# Substitutions in a nanobody designed against Spo0A

The target was a Eubacteriales protein containing the C-terminal domain of sporulation initiation factor Spo0A.

Target sequence: MRQKIQLLLHRAGVFNYYCGYQYFIRSVELAVQDPDRLQSIQKEIYIIVASEFRTTITSVERDIRTIRDVMMKNGGEQLLIQMTGSSAWSHKVPYPRDLIAIFCDYLLRECC

Starting nanobody, numbered sequentially along the chain like the target: EVQLVESGGGLVQAGGSLRLSCVASGIGANVDKMAWYRQPPGNERDWVATIFDDRTHYADSVKGRFTVSRDNAKNTLYLQMNSLEPEDTATYYCWDLDTGIWGQGTLVTVSS

Folding the sequences together gives this model.
Amino acid sequence: MRQKIQLLLHRAGVFNYYCGYQYFIRSVELAVQDPDRLQSIQKEIYIIVASEFRTTITSVERDIRTIRDVMMKNGGEQLLIQMTGSSAWSHKVPYPRDLIAIFCDYLLRECC
Amino acid sequence: EVQLVESGGGLVQAGGSLRLSCVASGIGANVDKMAWYRQPPGNERDWVATIFDDRTHYADSVKGRFTVSRDNAKNTLYLQMNSLEPEDTATYYCWDLDTGIWGQGTLVTVSS
């Protein structure tokens, strides 16, 4: 699962030297483990990521926003259309929570 | 401006229990988003437990044995440690996940 997330991020120009790289991967992993966590992302995902990486919730949020911005500059729109099978993301910038949900749903479909 | 002071550490035999406290003080101090970490001798600080409002999260190594809680009226975070093992020997720190402020630590030694 982690390797698949990394490959998708790489396609959108996101590499391991971005501070939010590991935060985003871990956030997707937590969502796949329990999708209900997406209903309260700060309390159910970001707090765990911040705890595990010994950082603050604000830093996790900021760095994941950076991951989103990098993706959208590097073909992210087309990637999201391919991942969702829908043009709903054409000319749209997802919130970080939506991005994590898209990866989560994609991975759950691909595993089955 | 905000300070965190841990207390309640000491020497305890294996199988025993101990309760740690962390008092937050200063203007604007609160215990809304807090974590416990521990640093075993010669090792890195490891995450132990986190509390965000009414939601708690635990590292696998302490799940079922440790309980994090707080008293907002006293700006105090607690860690109840039960069924202590020698591997729990460490300096325990509280951490504010919003500000990045650490406490000074309290030493817990578990003898076999």

Every structure and binding outcome here came from computation, and none was measured.

## R55L

The predicted outcome of R55L was a large loss of binding. The binder's R55, in CDR2, had rested against target E44 and formed a salt bridge with it. Leucine offers that carboxylate neither a charge nor a hydrogen bond, which may explain why the variant could not be placed reliably on the target. The starting design remained the incumbent.

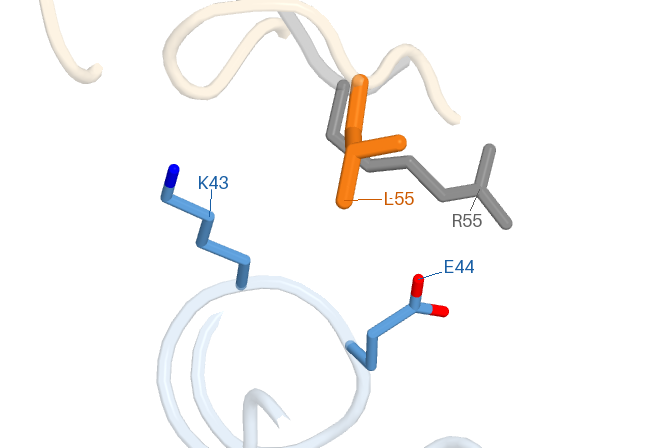
R55L beside target K43 and E44, with the old side chain in gray, the new one in orange and target residues in blue. Dashes in these pictures mark polar contacts in a single prediction; the description keeps to bonds found in a majority of the models.

## L97R

With L97R, the binder was predicted to grip the target far worse. L97, in CDR3, had nestled against target I47 and A50 while its backbone hydrogen-bonded to that of target I57. A long, charged arginine was probably a poor match for this nonpolar patch. No dependable binding pose emerged, and the substitution was dropped.

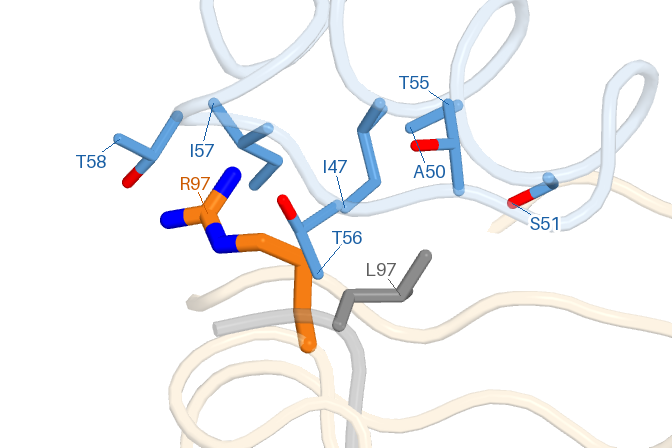
L97R overlaid on the earlier pose, near target I47, A50 and I57.

## L97T and T99L

When the binder took on L97T and T99L, its predicted engagement with the target was greatly enhanced. T97 kept the contact with target I47 and the backbone bond to I57. It gave up A50 but now lay against T56 and I57 as well. Nearby in CDR3, L99 only grazed target T56, as T99 had, while the binder's K33 lost its packing against I57.

The short, branched threonine may have fitted the loop more closely to the target, though the credit cannot be divided between the two substitutions. Both went into the new incumbent.

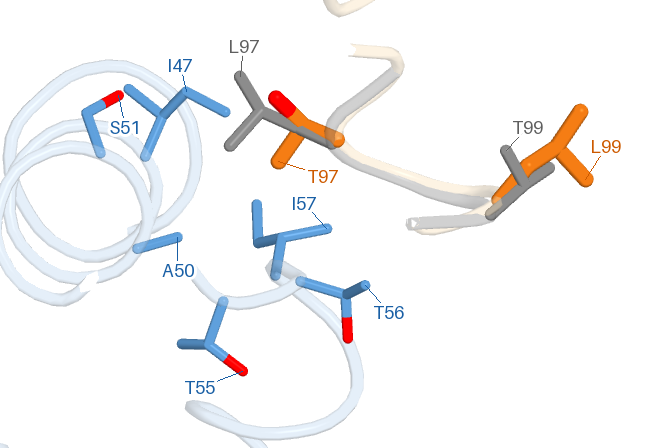
L97T and T99L, with target residues including I47, A50, T56 and I57.

## T50Y and D53W

The binder with T50Y and D53W was expected to bind much less avidly than the incumbent. Both positions lie in CDR2. T50 had touched target I47 and hydrogen-bonded to S51, while D53 made only glancing contact with target K43 in this incumbent. Two large aromatic side chains could have crowded the target helix, and tryptophan also removed a negative charge near the lysine. The complex had no trustworthy arrangement to show which mattered, and neither change was kept.

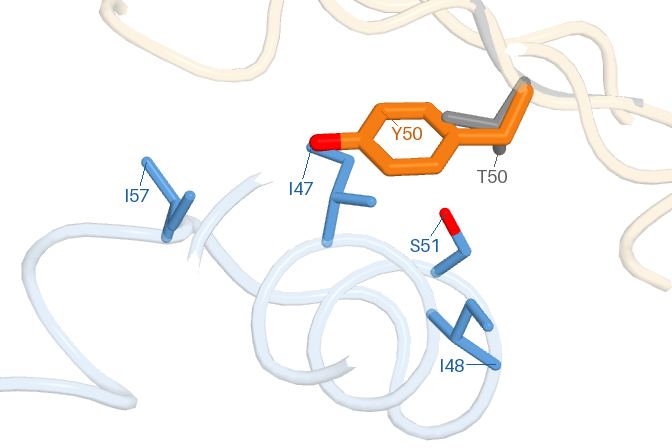
T50Y overlaid on the earlier pose, with target I47, I48, S51 and I57.

## A35I and F52N

In the modelled complex, A35I with F52N was a strongly affinity-reducing change. The ring of F52 in CDR2 had spanned target Q42, K43, I47 and I57, a surface that a small, polar asparagine would struggle to cover. A35 in CDR1 had just brushed target S51, and isoleucine added bulk there. Either change might account for the lack of a credible pose, and both were discarded.

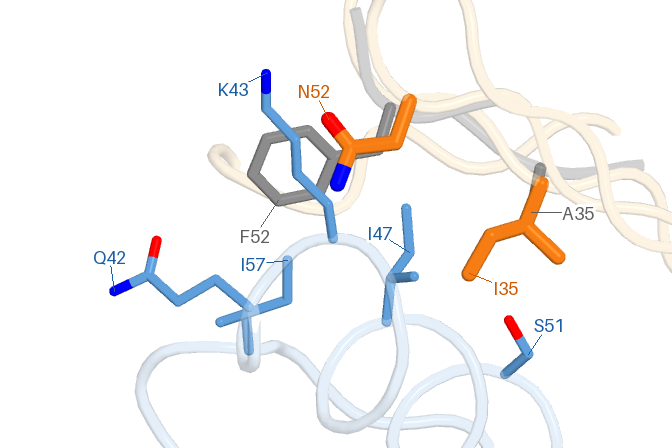
F52N and A35I, with target Q42, K43, I47, S51 and I57.

## D96N

For D96N, the computed binding verdict was favorable. Neither aspartate nor asparagine at this CDR3 position made a lasting contact with the target, so the contacts did not explain the gain. Removing a charge while keeping nearly the same shape might have helped the loop that carries W95 and T97, but that is conjecture. N96 joined the incumbent.

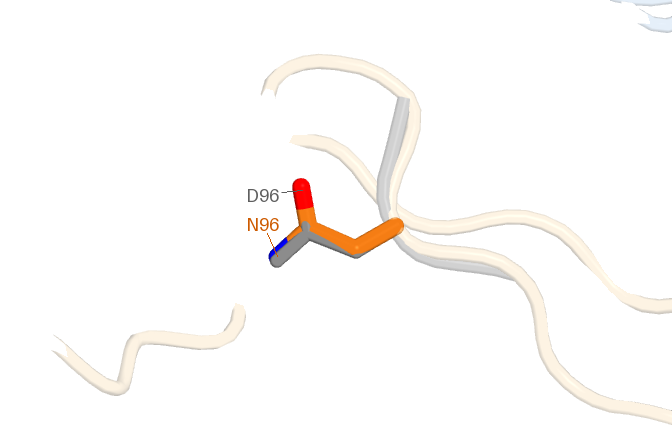
D96N, with no target residue close enough to be drawn.

## T50V and W95K

The predicted outcome of T50V with W95K was a loss of binding. Valine resembles threonine in shape but lacks its hydroxyl, and V50 accordingly kept the contact with target I47 while losing the hydrogen bond to S51. In CDR3, K95 replaced tryptophan's packing against target T55 with hydrogen bonds to the backbone of target R54 and T55.

The binder's T97 also lost its contact with T56 and its backbone bond to I57. The lysine's new bonds apparently did not make up for these losses, and the incumbent stood.

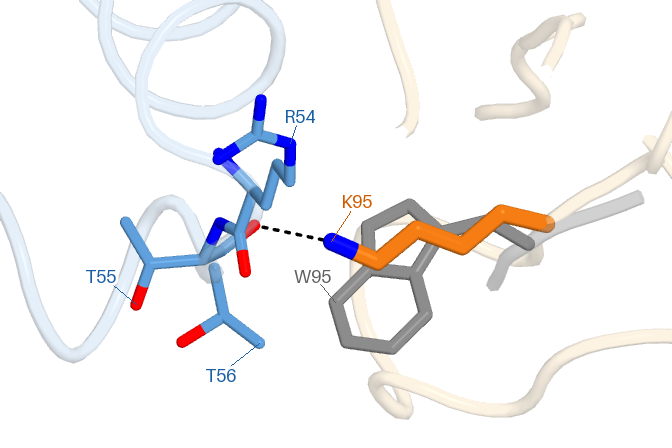
W95K beside target R54, T55 and T56.

## G100D

With G100D, the binder's modelled grip on the target was far worse. G100, in CDR3, had only skimmed target T56, so there was little direct contact to lose. Glycine, however, fits tight spaces and allows backbone angles that other residues resist. An added side chain may have crowded T56 or distorted the loop. The variant yielded no convincing pose, and glycine stayed.

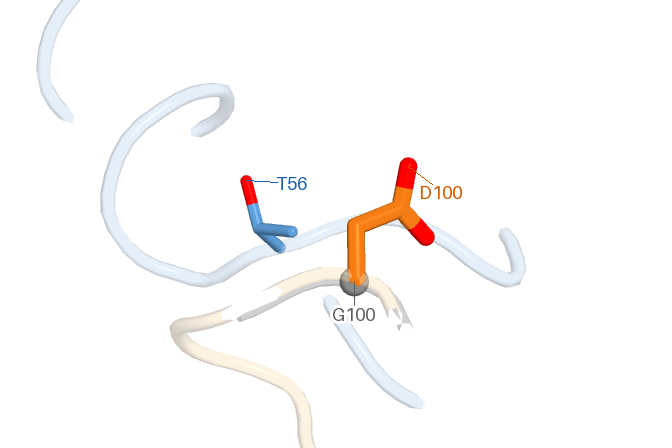
G100D overlaid on the earlier pose, next to target T56.

## H57F

Once the binder took on H57F, its predicted engagement was severely impaired. The binder's H57, in CDR2, had hydrogen-bonded to the backbone of target K43 and leaned on target E44 and I48. Phenylalanine supplies a slightly larger ring with no nitrogen to make that bond. The placement of the binder became uncertain, suggesting that an aromatic ring alone was not enough. Histidine was retained.

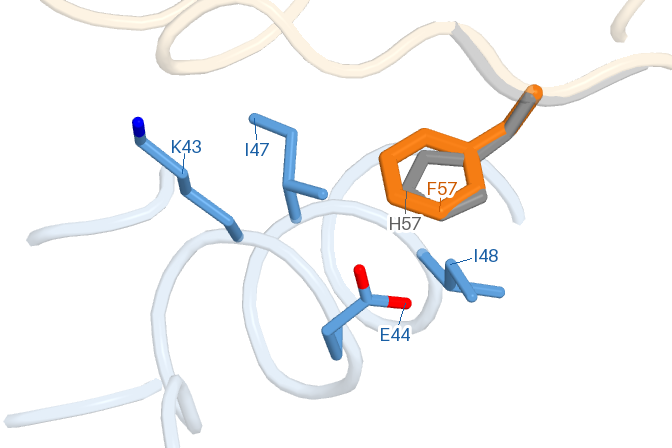
H57F overlaid on the earlier pose, with target K43, E44, I47 and I48.

## T97A and L99P

The binder with T97A and L99P was predicted to bind far less avidly than the incumbent. Alanine removed most of the side chain that had met target I47, T56 and I57. Position 99 had been only at the fringe of T56, but proline restricts the backbone and could have disturbed the nearby bond between binder residue 97 and target I57. Without a reliable pose, these explanations could not be separated. The pair was set aside.

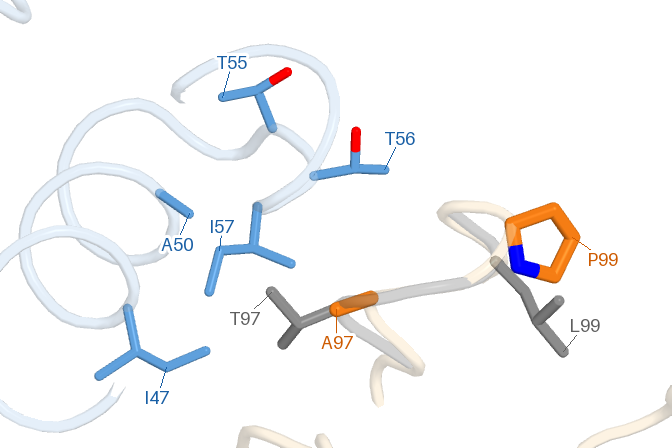
T97A and L99P overlaid on the earlier pose, near target I47, T56 and I57.

## T97V and L99F

T97V with L99F was computed to reduce affinity sharply. Valine might have been expected to preserve threonine's fit against target I47, T56 and I57, yet the binder found no well-defined position. Perhaps the hydroxyl mattered, although the hydrogen bond seen at 97 involved only backbone atoms. Alternatively, phenylalanine may have been too bulky where L99 had grazed T56. The incumbent kept T97 and L99.

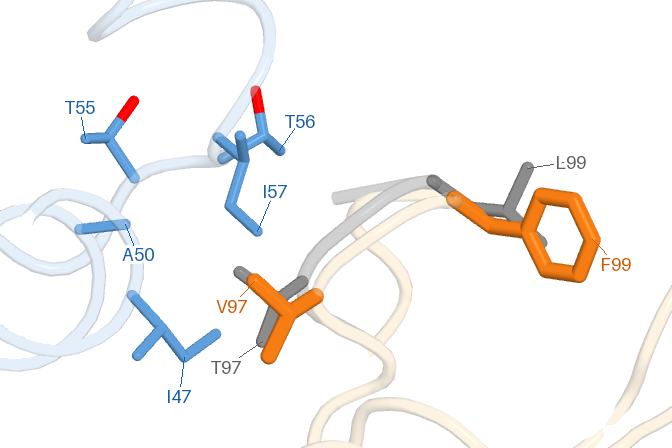
T97V and L99F, with target residues including I47, T56 and I57.

## K33M and R55H

For K33M with R55H, the predicted verdict was favorable. The binder's H55 exchanged arginine's salt bridge to target E44 for a hydrogen bond, kept the packing against that residue and added contact with K43. In CDR1, M33 was as marginal to target I47 and I57 as K33 had been.

Histidine plausibly suited this spot because it could give E44 a polar partner, which leucine could not, while bringing less positive charge near K43. Losing a charge at 33 may also have helped beside the isoleucines. Neither substitution was tested alone, and both entered the incumbent.

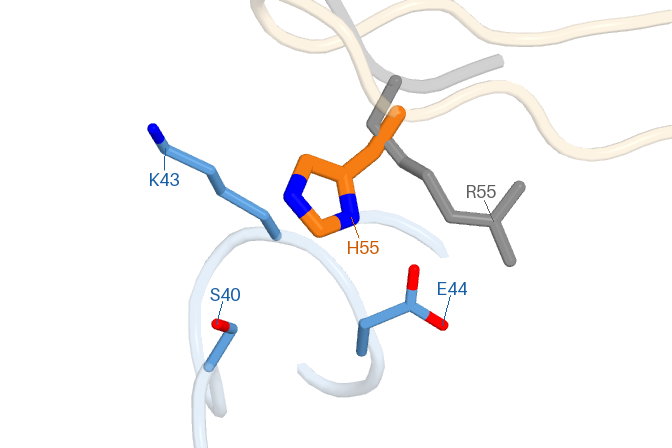
R55H with target S40, K43 and E44.

## H55Q

The modelled outcome of H55Q was a loss of binding. Q55 still lay against target K43 and E44, but the hydrogen bond to E44 was gone, and a new contact between the binder's W95 and target T56 did not compensate. Glutamine can donate hydrogen bonds, so polarity alone seemed insufficient. Both residues that had failed to bond with E44 from this position, leucine and glutamine, had lost to ones that did. H55 stayed.

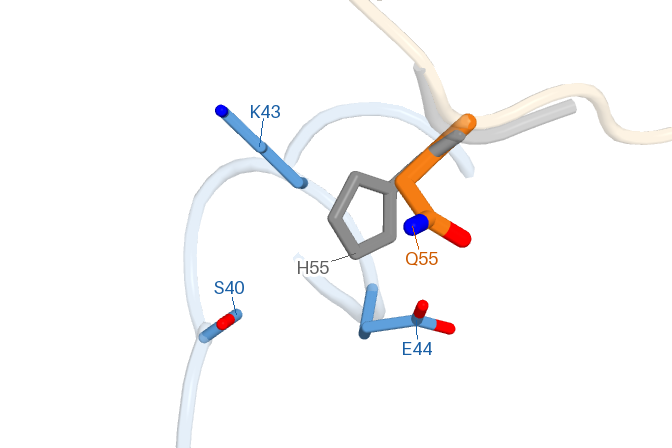
H55Q with target S40, K43 and E44.

## M33V and G100L

With M33V and G100L, the binder was predicted to hold the target much more weakly. V33 kept a faint contact with target I47 but no longer reached I57, while L100 made firmer contact with T56 than glycine had.

Elsewhere, the binder's Y37 lost its packing against target R54, W95 against T55, and T97 against I47. A side chain at 100 may have propped the surfaces apart, which would fit the G100D result, though V33 could have contributed. Neither substitution was carried forward.

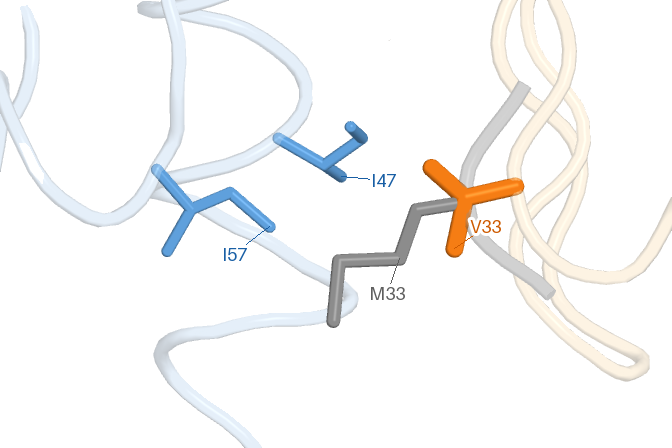
M33V with target I47 and I57.

## D53E and D98H

When the binder took on D53E and D98H, its predicted engagement was preserved. In this incumbent, D53 both packed against target K43 and formed a salt bridge with it. The longer glutamate kept the salt bridge without the packing. In CDR3, H98 remained on the outskirts of target T56 and T58, like the aspartate before it. Keeping the charge pair and changing a peripheral residue seemed to cost little, but with no clear gain the incumbent was unchanged.

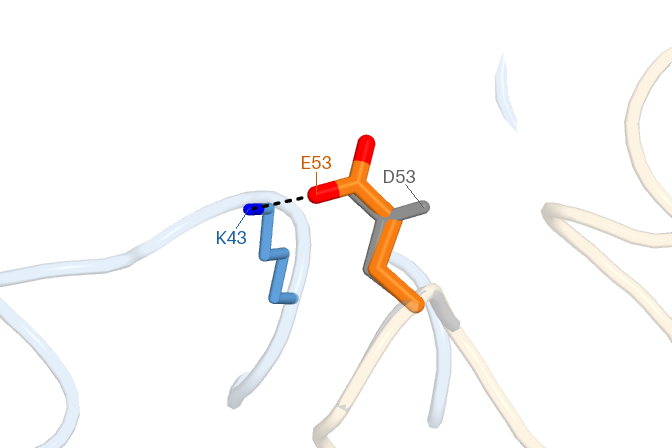
D53E beside target K43.

## A35L and W95Y

The binder with A35L and W95Y was expected to bind far less avidly than the incumbent. Leucine enlarged the small residue near target S51, while tyrosine put a smaller ring where W95 had rested on target T55. Crowding at the first site or poorer coverage at the second could explain why no pose was well supported. Both changes were rejected.

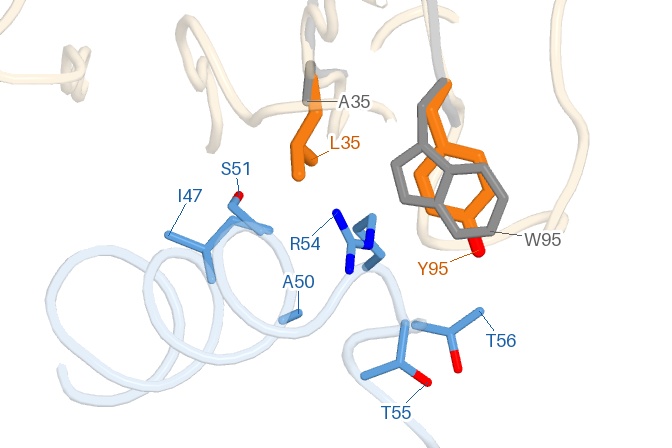
W95Y and A35L overlaid on the earlier pose, with target residues including S51, R54 and T55.

## A35Q

A35Q was, by prediction, a strongly affinity-reducing change. Alanine had made only slight contact with target S51, yet replacing it was enough to leave the binder without a settled pose. Isoleucine and leucine had each come with a second substitution, whereas glutamine isolated this position. All three are larger than alanine, so limited space is a plausible common cause. A35 was kept.

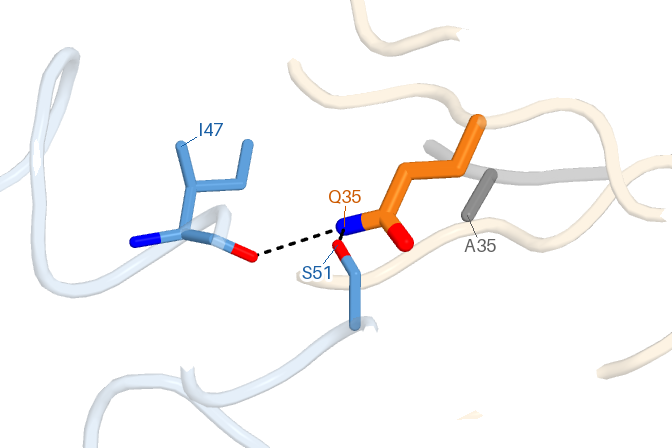
A35Q near target I47 and S51.

## The final design

The best design overall carried K33M, R55H, D96N, L97T and T99L. It was predicted to bind far better than the starting nanobody, with a confidently modelled interface.

Final sequence: EVQLVESGGGLVQAGGSLRLSCVASGIGANVDMMAWYRQPPGNERDWVATIFDDHTHYADSVKGRFTVSRDNAKNTLYLQMNSLEPEDTATYYCWNTDLGIWGQGTLVTVSS

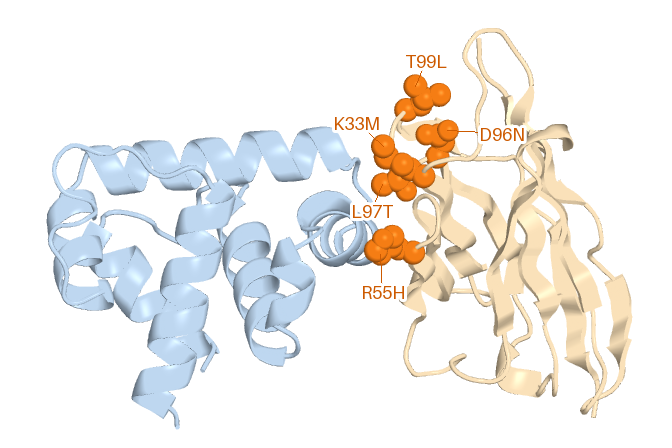
The final complex, with the target in pale blue, the binder in pale orange and side chains that differ from the start as orange spheres.

## What this target wants from a binder

Along the target's helical stretch from Q42 to E52, the predictions favor a mix of ring packing and well-placed polar groups from CDR2. The binder's F52 covered target Q42, K43, I47 and I57, and T50 offered a compact side chain with a hydroxyl for S51. Histidine at binder position 57 bonded to the backbone of K43. Position 55 did best with a residue that bonded to target E44, and either acid at 53 could pair with K43.

Around the target's R54–T56 loop and I57, the favored CDR3 had a broad tryptophan at 95, a neutral asparagine at 96, and threonine at 97 accompanied by leucine at 99. Residue 97 also supplied the backbone bond to I57.

The framework carried the rest of the interface. The binder's Y37 and W47 met target S51 and its surroundings, while the binder's E44 side chain and R45 backbone held target R54. These positions were never varied, so their tolerance is unknown.

The predictions argue against enlarging the binder's A35 or G100, putting arginine at 97, or giving up the polar bonds at 55 and 57. Variants that changed T50, F52 or W95 also fared worse, though always with a second substitution. A residue that hardly touched this target was not necessarily free to change, and new contacts were not enough in variants that lost established ones.